# Side-chain changes in a minibinder against MC148

The target is the chemokine-like protein MC148 from Molluscum contagiosum virus subtype 1.

Target sequence: MRGGDVFASVVLMLLLALPRPGVSLARRKCCLNPTNRPIPNPLLQDLSRVDYQAIGHDCGREAFRVTLQDGRQGCVSVGNKSLLDWLRGHKDLCPQIWSGCESL

Starting minibinder, 94 residues: GFDYIKEFERQFDLLVKGDAEAKEWKELKNKLKEALLSKGKEEAAKKFTKKMAEITEIFIFGEGEGKPLSEEEYQKRLKELKKDVTEILKELQQ

The site combines a nonpolar patch, formed by target I39, P40, P42 and L43, with strands carrying L68, R72 and C75. Target N33, R37, Q45, D46 and D70 add a polar rim. Binder helices 1 and 2 meet the prolines, helix 3 spans the patch and strands, and the following loop runs past target N33 and R37.

All structures and binding outcomes here come from computational prediction, not measurement. Each round is compared with the baseline, the best design up to that point.

## Round 1: A22M+F61L+L69A

A22M+F61L+L69A is predicted to weaken binding greatly, so the starting design stays. In that design, binder A22 sits against target P42 and Q45, and binder F61 lies along target R72 to G74. Binder L69 forms a backbone hydrogen bond to target R37. The variant cannot be placed reliably, and no single change can be blamed.

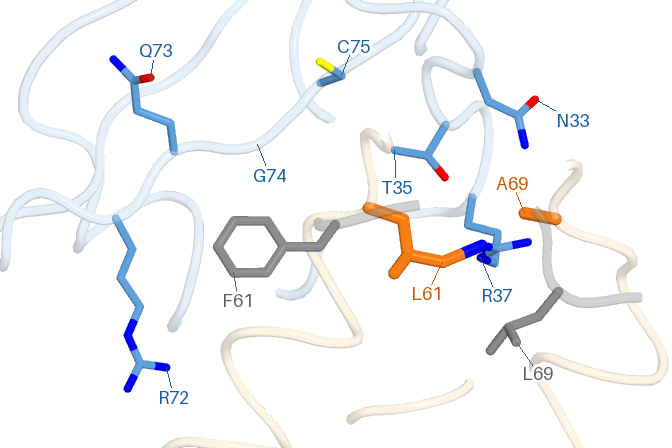
F61L and L69A near target R37 and R72 to C75, with old side chains gray, new ones orange and target residues blue. Each close-up shows one of several predicted models, with close polar atoms joined by dashes; some don't hold up in repeat predictions, and the text doesn't count them.

## Round 2: A53E+L69F+Y74Q

A53E+L69F+Y74Q brings a large predicted gain and becomes the baseline. The contacts explain it poorly: binder E53 trades a backbone hydrogen bond to target R72 for a position near the like-charged D70, while binder F69 and Q74 only graze target R37. Elsewhere some contacts lapse, but binder I55 and P68 now meet target L43 and T35, respectively, which may compensate.

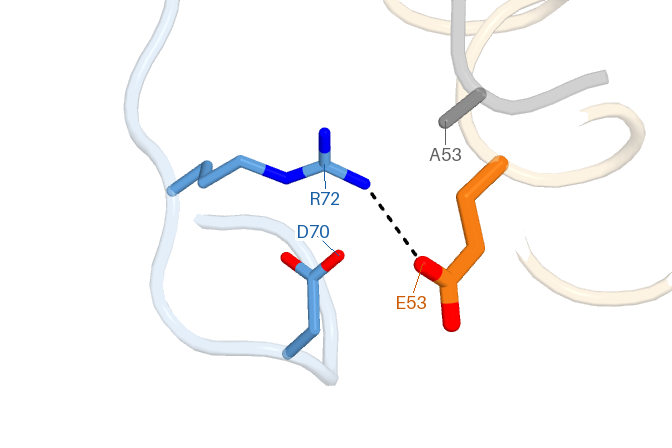
A53E beside target D70 and R72.

## Round 3: F59L

F59L is expected to hurt badly and is dropped. The ring of binder F59 rests on target P40 and L43; with leucine, no dependable binding mode emerges. Since both side chains are nonpolar, the patch probably needs the reach or flat face of the ring, a shape that stacks well on proline.

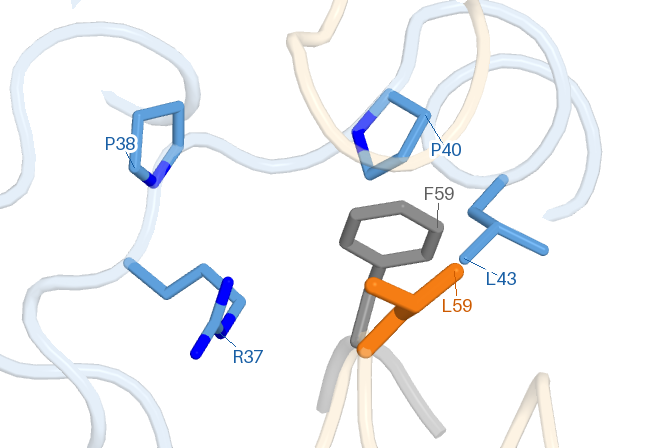
F59L facing target P38, P40 and L43.

## Round 4: L15W+A20V+I55Y

A large predicted loss follows L15W+A20V+I55Y, and the baseline holds. Binder L15 covers target P40, P42 and L43, while binder A20 skims that patch and I55 leans on it. All the replacements are bulkier, so crowding is plausible, although the variant's position is too uncertain to show it.

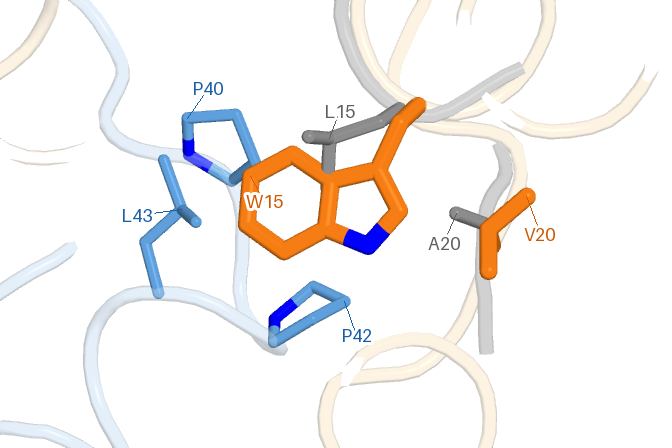
L15W and A20V overlaid on the baseline pose, near target P40, P42 and L43.

## Round 5: E53V+E57Q+F59L

E53V+E57Q+F59L is predicted to destabilize the complex severely and is set aside. Valine removes the negative charge near target D70, but neutral glutamine cannot keep the salt bridge from binder E57 to target R72. No trustworthy arrangement results. Given round 3, F59L could suffice to explain the loss.

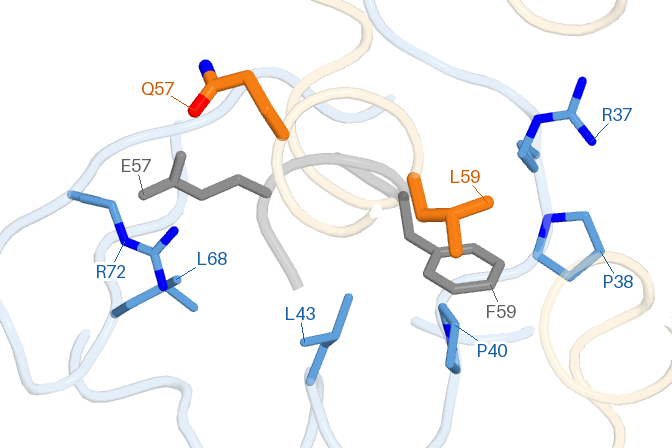
F59L and E57Q with target P40, L43 and R72.

## Round 6: E57P+F59V+K67Q

E57P+F59V+K67Q gives a steep predicted loss and is not kept. It removes the acid paired with target R72 and the ring over P40 and L43, whereas binder K67 only brushes target N33 to begin with. Proline may also distort helix 3, but the variant has no clear placement to inspect.

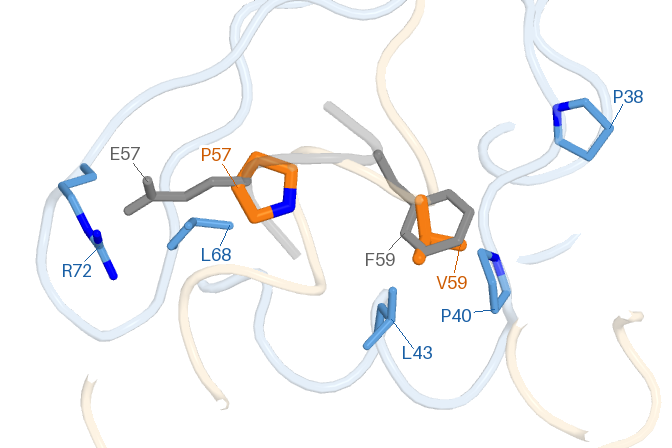
F59V and E57P superimposed on the baseline pose, with target P40, L43 and R72.

## Round 7: E53A

E53A is predicted to strengthen binding greatly, and the new baseline retains only L69F+Y74Q relative to the start. The restored alanine nestles against target R72, probably relieving repulsion from D70. Binder K29 gains a salt bridge to target D46, and binder I60 regains target L68 and a backbone hydrogen bond with C75. Binder F61 meanwhile leaves target R72 to G74. A favorable combination, as in round 2, can thus conceal an unfavorable change.

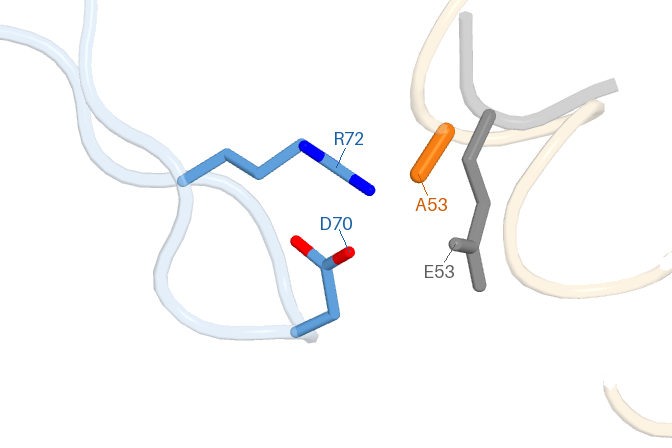
E53A next to target D70 and R72.

## Round 8: F61H

F61H leaves predicted binding essentially unchanged, so phenylalanine stays. Either ring makes only glancing contact with target T35 and C75, which may explain why a more polar one is tolerated.

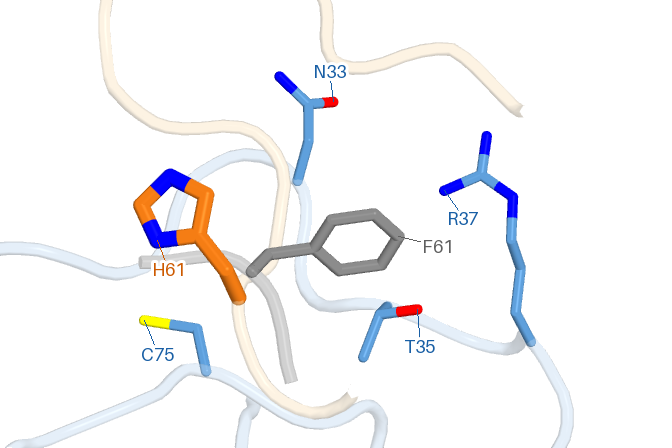
F61H near target T35 and C75.

## Round 9: A22N

A22N is expected neither to help nor to hurt, and is not carried forward. Asparagine preserves alanine's contacts with target P42 and Q45, including the backbone hydrogen bond to Q45, and also reaches N41. The cost of shielding an amide from water may offset the extra contact.

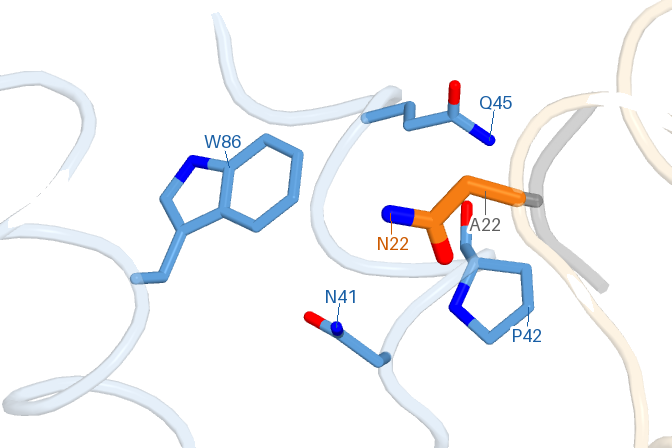
A22N beside target N41, P42 and Q45.

## Round 10: T56E+E57G+F59L

T56E+E57G+F59L is predicted to weaken binding sharply and is discarded. Binder T56 touches target L43 and L68 and hydrogen-bonds to D46, which glutamate might instead repel. Glycine forfeits the salt bridge to target R72. The variant's placement is unresolved, and with F59L present the cost of the other changes is unknown.

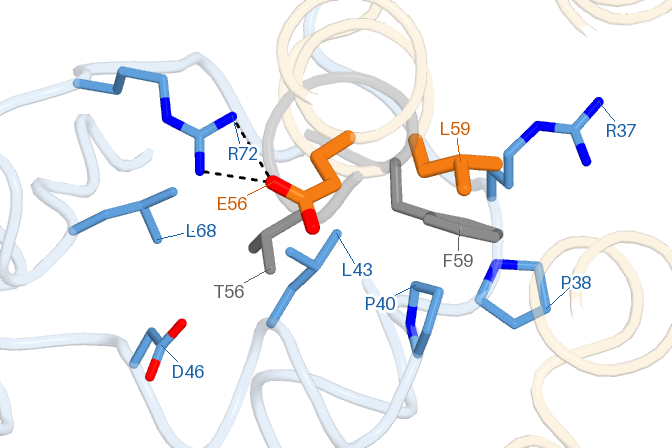
F59L and T56E among target P40, L43, D46 and L68.

## Round 11: G62L

G62L produces a large predicted loss, so glycine remains. Binder G62 has no lasting target contact, and leucine merely grazes target Q73 and G74. Although new backbone hydrogen bonds form elsewhere, binder L15 and I55 lose target L43, and the salt bridge to target D46 breaks. A changed loop shape may be shifting the whole binder.

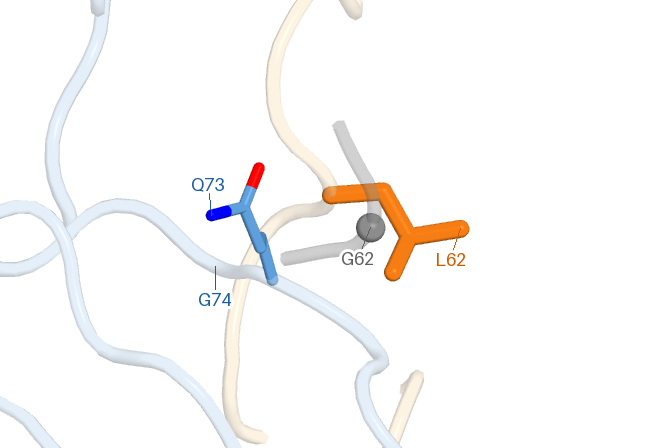
G62L near target Q73 and G74.

## Round 12: A53W+F61L+K67L

A53W+F61L+K67L is expected to hurt greatly, leaving the baseline in place. Binder A53 fits against target R72, where tryptophan may be too large, while binder F61 and K67 hardly engage the target. Without a credible model of the complex, that explanation is tentative.

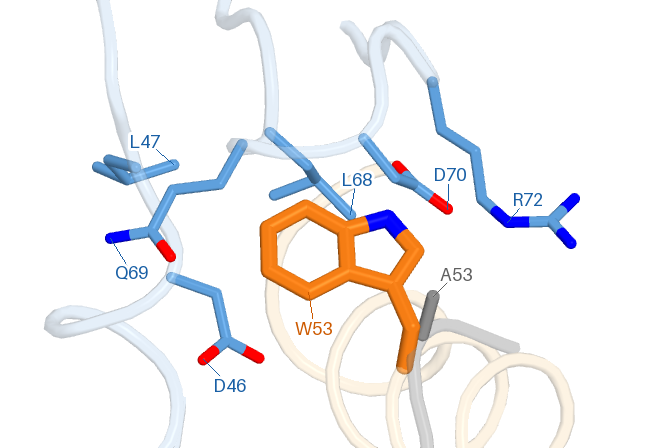
A53W laid onto the baseline pose, among target D46, L68, D70 and R72.

## Round 13: G66Y

G66Y is predicted to destabilize the complex markedly and is rejected. In the baseline, binder G66 makes a backbone hydrogen bond to target N33. Tyrosine lies against target L32 instead, and binder K29, A53 and T56 lose their respective contacts with target D46, R72 and L43. The loop may depend on backbone angles that suit glycine.

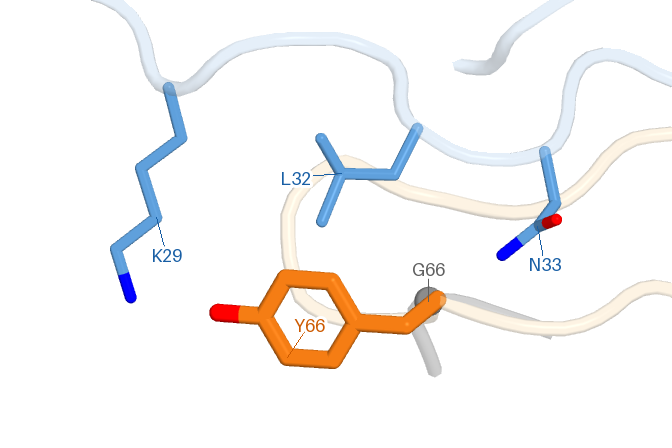
G66Y with target K29, L32 and N33.

## Round 14: T56I+E63Q+E71D

T56I+E63Q+E71D gives a clear, though more moderate, predicted loss and is dropped. Isoleucine still meets target L43 and L68 but lacks the hydroxyl that bonds to D46, a plausible cost. Binder I60 also loses target V66 and L68, and binder Q63 gives up a faint contact with target K29. A new salt bridge from binder D71 to target R37 apparently cannot compensate.

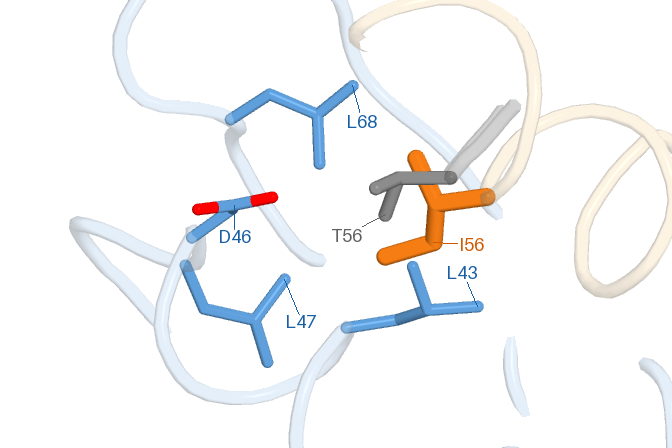
T56I among target L43, D46 and L68.

## Round 15: G62N

With G62N, binding is predicted to weaken greatly, and the baseline stands. Neither residue holds a steady target contact, and binder I60 slipping off target V76 explains little. Because polar asparagine and nonpolar leucine both fare poorly, glycine's backbone freedom is the likely requirement.

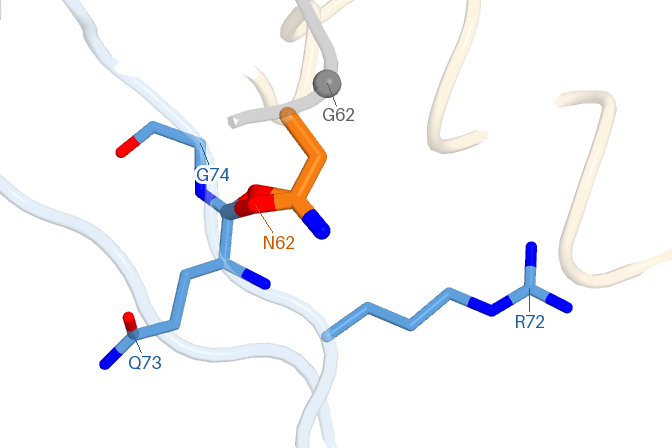
G62N near target R72, Q73 and G74.

## Round 16: G66D

G66D brings a heavy predicted loss and is not adopted. Aspartate keeps the backbone hydrogen bond to target N33, bonds to the backbone of L32 and N33, and touches C31 and C75. Binder F61 also gains contacts, but binder L15 and T56 lose target L43, and binder A53 loses target R72. As with tyrosine, local contacts seem to come at the expense of the central interface.

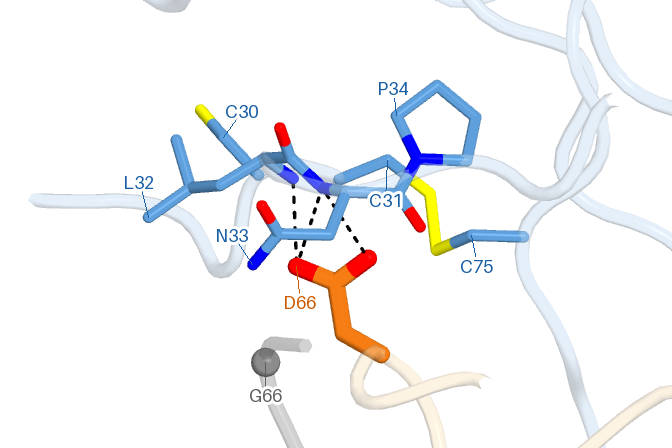
G66D alongside target C31, L32, N33 and C75.

## Round 17: A20V+A22W+K29R

A20V+A22W+K29R is expected to hurt severely, so the baseline is retained. Both binder alanines lie by target P42, and binder K29 pairs with target D46. Arginine preserves the charge, which suggests a problem of size or shape, but the variant finds no convincing position and the cause remains open.

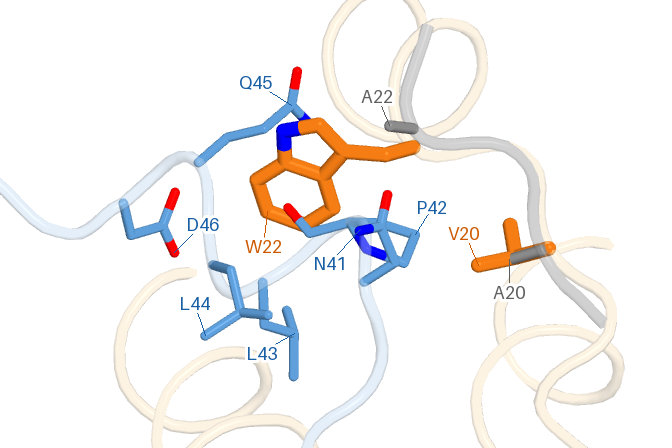
A22W and A20V overlaid on the baseline pose, near target N41, P42 and Q45.

## The final design and what MC148 wants

The best design is the round 7 baseline, carrying L69F+Y74Q, with a large predicted gain over the start and a confidently modelled interface. Neither change is tested alone, so they share the credit.

Final sequence: GFDYIKEFERQFDLLVKGDAEAKEWKELKNKLKEALLSKGKEEAAKKFTKKMAEITEIFIFGEGEGKPFSEEEQQKRLKELKKDVTEILKELQQ

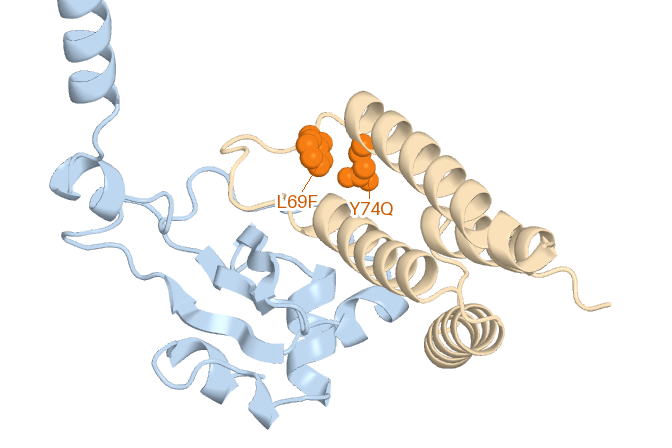
The final complex, with the target pale blue, the binder pale orange and side chains that differ from the start as orange spheres.

The predictions favor nonpolar cover for target P40, P42 and L43, supplied by binder L15, W25, I55 and F59, with the clearest evidence for an aromatic ring at 59. Binder I60 extends this surface onto the strands and pairs its backbone with target C75.

At the rim, the favored design offers complementary partners, though none is tested in isolation: binder K29 and the T56 hydroxyl for target D46, and binder E54 and E57 for target R72. Binder F69 and S70 hold target R37 through backbone hydrogen bonds.

Within the binder, the predictions prefer small, neutral alanine at 53 and glycine at 62 and 66, while tolerating asparagine at 22 and histidine at 61. They disfavor an acid near target D70 and, less certainly, extra bulk around the proline patch. Added peripheral contacts are not expected to help when they loosen the packing around target L43.